# Mutating an antibody Fv against a sugar diacid recognition domain

The target was a sugar diacid recognition domain-containing protein from Desulfofundulus.

Target sequence: MELRLDVARQITEFIYQETGHHTIVCDRTGTIIADSAEARLGTVHKGARTILTSPVDEYSVTSEEAAASGGTMKEGFNLAIKVNGEKIGTFGIAGC

Starting VH and VL, each numbered sequentially: VH: QVQLLESGAVLARPGTSVKISCKASGFKDKGYRNHWVKQRPGQGLEWIGGNSEDNENTMYDPKFQGRVTITADTSTSTVFMELSSLRSEDTAVYYCARSRRYHLKYWGQGTLVTVSS VL: DIQMTQSPSSLSASVGDRVTITCKASQDIYGALSWYQQKPEKAPKSLIYYADRLQDGVPSRFSGSGSGTDYTLTISSLQPEDFATYYCLQHYRIIYTFGGGTKVEIK

This is the structural model for those sequences.
């Protein structure tokens, strides 16, 4: 199963509108395909890559890591999106 | 009710710079992204770049990189585009636009920039 | 770097005709495509977003379709006010790209 682009983008938009926290969705490659800030589309998120290429299901980005990334990552929290135990992408929320 | 209002037409000499503005009014949601689009006389639309309202995330098409600067002033709800080292091929209408959910839903009326010797 | 090839560059049609305009992307864009109408000396107007979703206030004679690399704008019965230039835009990647445009002229 693959993430639907339009659904991922609607979900990130909804969460931003309801919470004020920017969100992203990455595909299986760790590439940002949805970004409520619409600024990092098509870039690879290192936290998402870590989730997708290892056994860990979550990755917290510290303020120090975000500063060191040159803007490619924001302080926050990232989780695997799983279907039937398979990681199909990641979800991230900033400011957590 | 929502509106993007651009600054007036500009007549400029080659080698100078121009800074044009786009004032947003009536927008109640947050998270809009601002864009600038070029159209030469009789030609198609060309995306220049975009930025977030907080200036944290600015992107340019590579062919404009180095000559264009896009900035936003949230206190006045105004976005700016500055184009430097003007040439005759910079004569065009420049549109501001706003996106939500990635498509360019809202457009300004366009600003004509004329570069003459 | 996503290139958008729009065709035809121009066409002549009569009121009542069915008009079809196509855009082809250089790679999959997964429906991240919008369509715009522009009349002379006016700003573009958004018609369709996400390939097939009609903007509020746009007449139902306009429709969009497509997936992958191939996308189509259809006007089912051309009206006098539809003579304009039409553009597609991909917004799958952070660098947005317009198609070259299609001018629809009265025959």
């Amino acid at each position: 199963m693959e993430l639907r682009l339009d659904v991922a983008r609607q979900i990130t938009e909804f969460i931003y509108q309801e919470t004020g926290h920017h969100t992203i969705v990455c595909d299986r490659t760790g590439t940002i395909i949805a970004d409520s800030a619409e600024a990092r589309l098509g870039t690879v998120h290192k936290g998402a890559r870590t989730i997708l290429t290892s056994p860990v299901d979550e990755y917290s980005v510290t303020s120090e890591e975000a500063a060191a990334s040159g803007g490619t990552m924001k302080e926050g929290f990232n989780l695997a999106i799983k279907v039937n135990g398979e990681k199909i992408g990641t979800f991230g929320i900033a400011g957590c | 009710q929502v509106q993007l209002l651009e600054s007036g037409a500009v007549l400029a000499r080659p080698g100078t710079s121009v800074k044009i503005s786009c004032k947003a009014s009536g927008f109640k949601d947050k998270g809009y992204r601002n864009h600038w689009v070029k159209q030469r006389p009789g030609q198609g639309l060309e995306w220049i770049g975009g930025n977030s309202e907080d200036n944290e995330n600015t992107m340019y098409d590579p062919k404009f990189q180095g000559r264009v600067t896009i900035t936003a002033d949230t206190s006045t709800s105004t976005v700016f585009m500055e184009l430097s080292s003007l040439r005759s091929e910079d004569t065009a209408v420049y549109y501001c636009a706003r996106s939500r959910r990635y498509h360019l839903k809202y457009w300004g009326q366009g600003t004509l920039v004329t570069v003459s010797s | 770097d996503i290139q958008m090839t729009q065709s035809p560059s121009s066409l002549s049609a009569s009121v009542g005709d069915r008009v079809t305009i196509t855009c082809k992307a250089s790679q999959d864009i997964y429906g991240a495509l919008s369509w715009y109408q522009q009349k002379p000396e006016k700003a573009p107007k958004s018609l369709i977003y996400y390939a097939d979703r009609l903007q509020d206030g746009v007449p139902s004679r306009f429709s969009g379709s497509g997936s992958g690399t191939d996308y189509t704008l259809t006007i089912s019965s051309l009206q006098p006010e539809d003579f304009a230039t039409y553009y597609c835009l991909q917004h799958y990647r952070i660098i947005y790209t317009f198609g070259g445009g299609t001018k629809v002229e009265i025959k």

Every structure below was modeled, and every binding outcome was a prediction drawn from the modeled interface rather than a measurement.

## VL CDR3 and the first two VH loops

With VL Y92W, the binder was predicted to hold the target far more firmly. The starting antibody had no reliable modeled placement, whereas W92 rested against target L5 and I33 and hydrogen-bonded through its backbone to target R9. The larger ring probably covered this hydrophobic patch better. This design became the parent sequence.

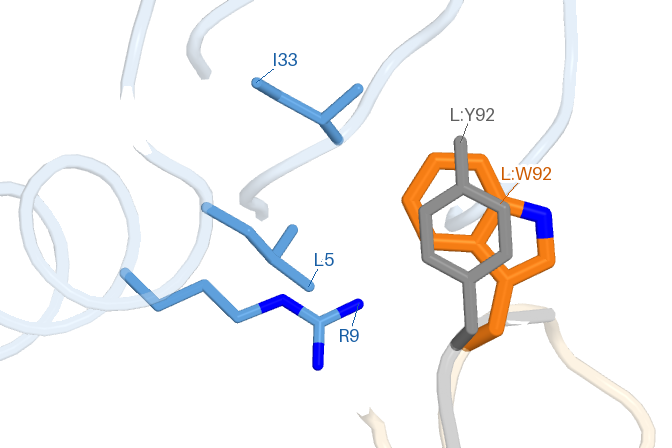
VL Y92W, with the old side chain in gray, the new one in orange, and target L5, R9 and I33 in blue. Only one of the repeated predictions is pictured each time, with dashes for its possible hydrogen bonds; the text goes by what most predictions agree on, which may be fewer bonds.

Introducing VL I94R lowered the predicted affinity. Isoleucine had grazed target E38, A39 and L41. Arginine settled against A39, but VH M59 lost its packing there, and VH D54 lost its hydrogen bond to target H22. The long, charged side chain may have displaced its neighbors.

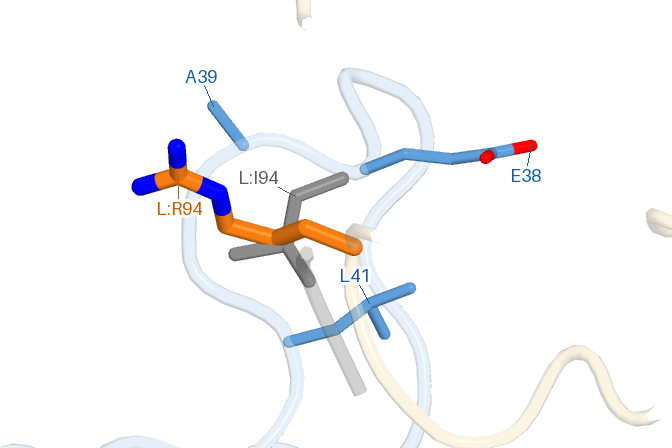
VL I94R beside target E38, A39 and L41.

The next mutation was VH D54R, and the computed outcome was a decline in binding. Aspartate had hydrogen-bonded to target H22, whereas arginine only brushed target Y16. The bond from VH N57 to target K74 also disappeared. A positive charge was plausibly unwelcome near histidine and lysine.

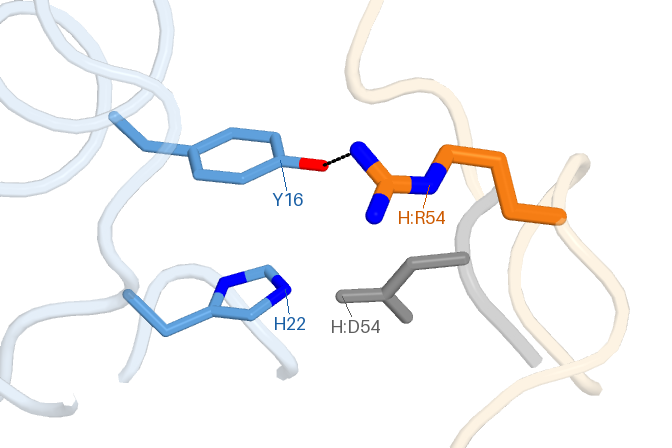
VH D54R beside target Y16 and H22.

For VL Y96E, the predicted binding outlook was strongly negative. Tyrosine had hydrogen-bonded to target E38 and leaned on L41; with glutamate, the complex could not be modeled reliably. Losing the ring and bringing a second carboxylate toward E38 could both have contributed.

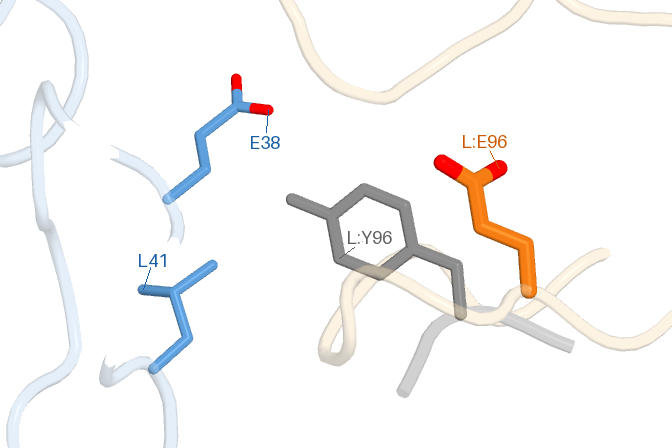
VL Y96E beside target E38 and L41.

In the modeled complex, VH D54S was an affinity-reducing mutation. Serine kept no stable contact with the target, giving up the bond to H22, and VH S99 lost its bond to target E38. Although serine can hydrogen-bond, it was perhaps too short to replace aspartate.

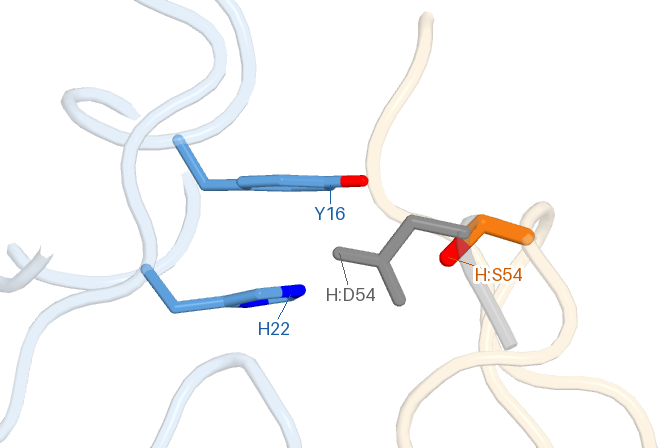
VH D54S beside target Y16 and H22.

With VH R33W, the binder was expected to grip the target much less firmly. Arginine had lain against target A37 and E38 and donated a hydrogen bond to the A37 backbone. Tryptophan left no dependable binding arrangement, suggesting that a broad, rigid ring did not fit beside this acidic loop.

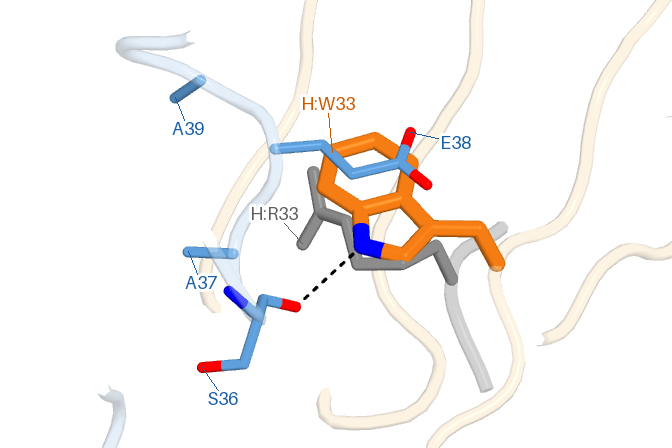
VH R33W beside target S36, A37, E38 and A39.

Introducing VH D54Y sharply lowered the computed affinity. The model no longer placed the antibody with confidence, so nothing could be said of tyrosine's contacts. Basic, small and aromatic replacements had all fallen short, suggesting that a compact carboxylate suited target H22.

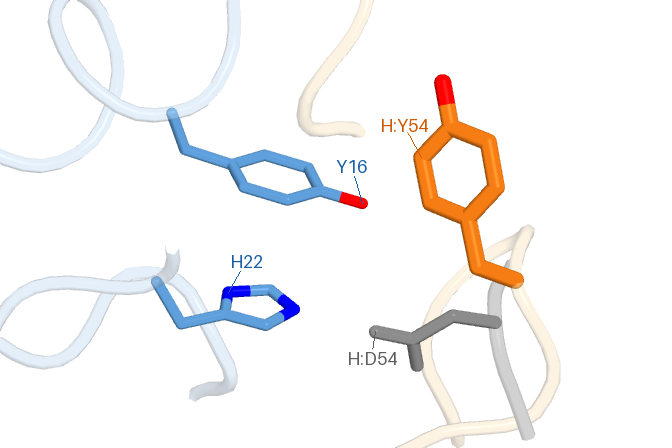
VH D54Y laid onto the parent sequence's pose, with target Y16 and H22.

The following design carried VL I94L, and predicted binding declined. Leucine packed against target E38 and A39, which isoleucine had only skimmed. However, VH R33 lost its packing on target A37, and VH D54 and N57 lost their respective bonds to target H22 and K74. Closer local contact apparently came at the expense of VH.

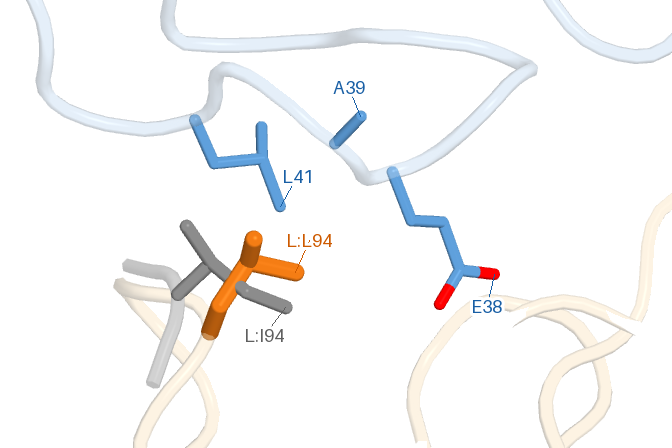
VL I94L beside target E38, A39 and L41.

## Around target Q17 and H22

For VH D29N together with VL Y30I, the modeled outlook was negative. N29 packed against target Q17 as aspartate had, I30 engaged target L5 more fully than tyrosine, and VH R100 gained contact with target E13. Yet the same VH contacts vanished as with VL I94L, possibly outweighing those gains. Neither mutation could be blamed individually.

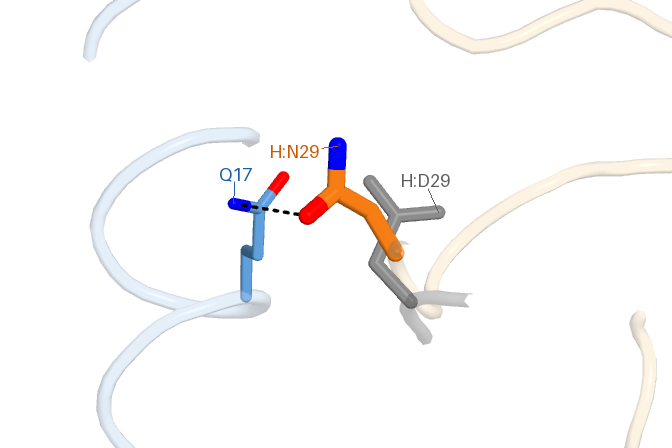
VH D29N beside target Q17.

In the predicted complex, VH N57Y was an affinity-enhancing mutation. Asparagine had hydrogen-bonded to target H22 and K74 and touched A37; tyrosine instead packed across these residues and A39. VH K30 gained packing on target Y16, while VH R33 gained a salt bridge to target E13 and shifted its hydrogen bond from the A37 backbone to that of S36. Broad ring contact and these adjustments seemed to repay the lost bonds. The mutation joined the parent sequence.

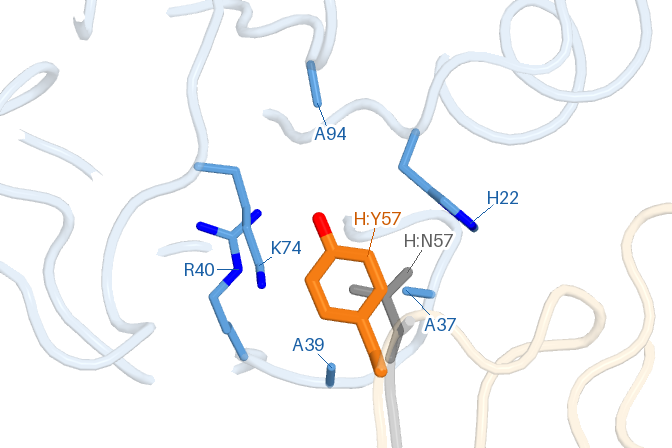
VH N57Y among target H22, A37, A39 and K74.

With VH D29E and VH K30R, the binder was predicted to hold the target more firmly. D29 by then had no steady contact, and E29 only grazed target Q17. Lysine had packed against target Y16 and Q17, bonding to Q17 through its own backbone. Arginine kept the packing and hydrogen-bonded to the backbone of target Y16, Q17 and E18, while VH R33 gained packing on target E13. A guanidinium group suits exposed carbonyls at a helix end, although this design did not separate the mutations. Both entered the parent sequence.

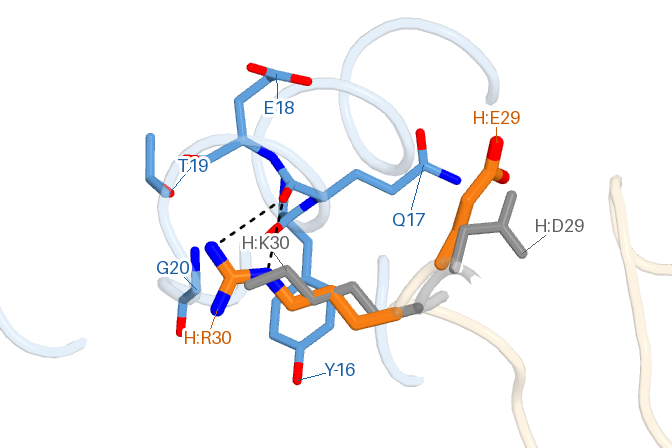
VH K30R and D29E beside target Y16, Q17 and E18.

## Around target R9, E38 and the helix end

Introducing VH R33M with VL A32Y lowered the expected affinity. Methionine kept arginine's packing on target A37 and E38 but lacked its salt bridges to E13 and E38 and its bond to the S36 backbone. Alanine had scarcely reached target L5 and R9; tyrosine pressed on R9 and L41 and bonded to the I33 backbone. VH R100 and R101 gained polar contacts, but VH R30, H35 and S52 lost contacts, suggesting a wider rearrangement.

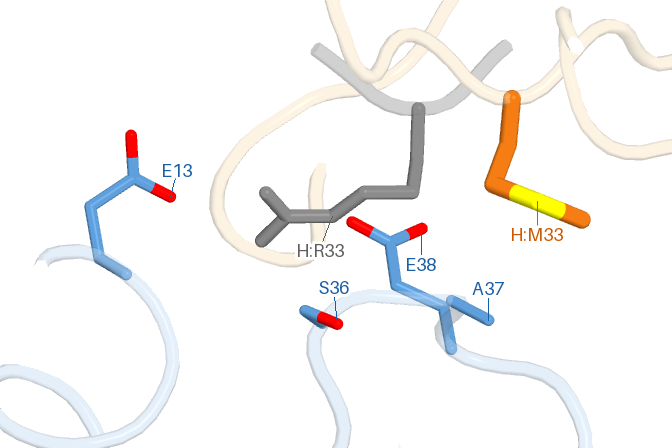
VH R33M beside target E13, S36, A37 and E38.

VL A32Y was then made alone, and the predicted outcome was a steep decline. Tyrosine made the same contacts and also packed against target L5. VH R33 lost its hold on target E13, which paired with VH R100 instead, and moved its hydrogen bond from the target S36 backbone to that of E38. The added bulk probably shifted the interface. Since the double mutant fared less badly, VH R33M appeared to soften this cost, though its effect alone remained unknown.

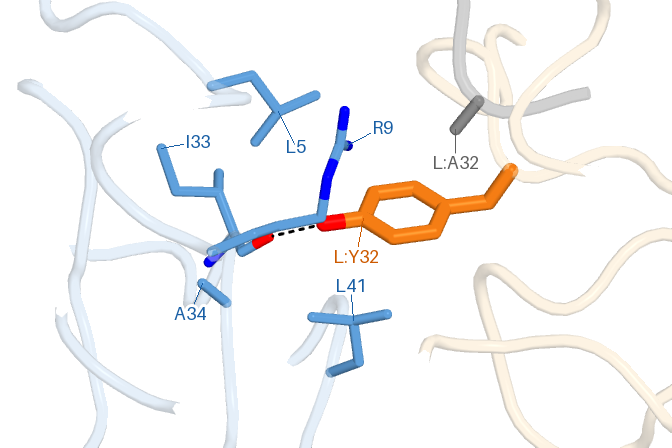
VL A32Y among target L5, R9, I33 and L41.

For VL Y96R, the computed outlook was strongly negative. Arginine formed a salt bridge with target E38 but gave up tyrosine's packing on L41. Although VL Y50 gained contact with target D6, VH R33 lost target E13 and VH R30 lost its bond to the target Y16 backbone. Both charges had now fared poorly here, pointing to a need for the neutral ring and hydroxyl.

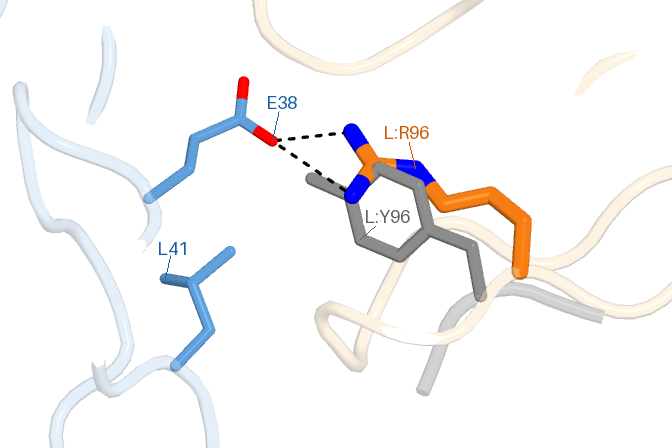
VL Y96R beside target E38 and L41.

In the modeled complex, VH R30N with VL Y30T was an affinity-reducing pair. Asparagine merely brushed target Y16 and Q17, without arginine's bonds to the backbone, while threonine, like tyrosine, hardly reached target L5. New packing on target D35 and S36 accompanied lost contacts with E13 and E38. Shortening VH residue 30 was the likelier cause, though it was not tested alone.

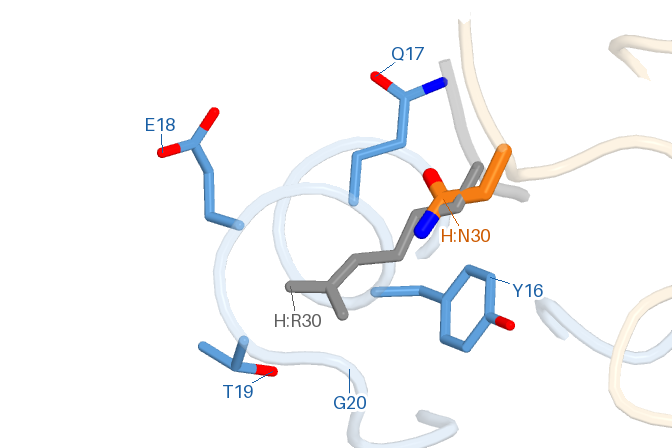
VH R30N beside target Y16, Q17 and E18.

## What the target wanted from a binder

The best design carried VL Y92W and VH D29E, K30R and N57Y. It had a confidently modeled interface and far better predicted binding than the start.

Final sequence: VH: QVQLLESGAVLARPGTSVKISCKASGFKERGYRNHWVKQRPGQGLEWIGGNSEDNEYTMYDPKFQGRVTITADTSTSTVFMELSSLRSEDTAVYYCARSRRYHLKYWGQGTLVTVSS VL: DIQMTQSPSSLSASVGDRVTITCKASQDIYGALSWYQQKPEKAPKSLIYYADRLQDGVPSRFSGSGSGTDYTLTISSLQPEDFATYYCLQHWRIIYTFGGGTKVEIK

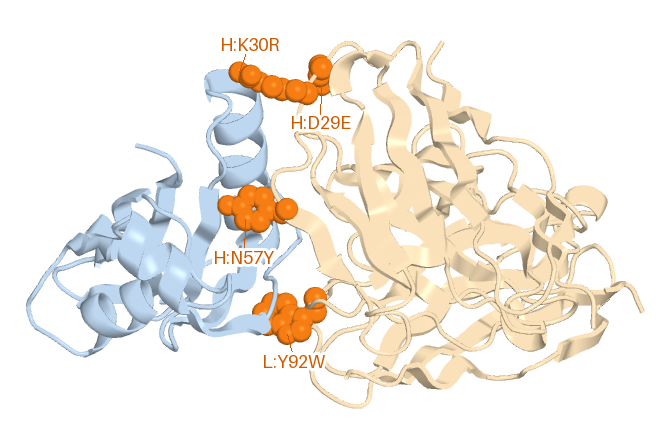
The whole final complex, with the target in pale blue, the binder in pale orange and the mutated side chains as orange spheres.

The predictions favored aromatic rings at particular sites: tryptophan at VL 92 over target L5 and I33, tyrosine at VH 57 across target H22, A37, A39 and K74, and tyrosine at VL 96 against target E38 and L41. They also favored arginine at VH 30 for the helix end, arginine at VH 33 between target E13 and E38, and aspartate at VH 54 for target H22. Among untested positions, VH H35, S99 and Y102 surrounded target E38, and VL Y50 and H91 engaged target R9.

The predictions disfavored bulky rings at VL 32, VH 33 and VH 54, either charge at VL 96, and leucine or arginine in place of VL I94. Above all, they favored adding contacts while preserving the VH network around target E13, H22 and E38.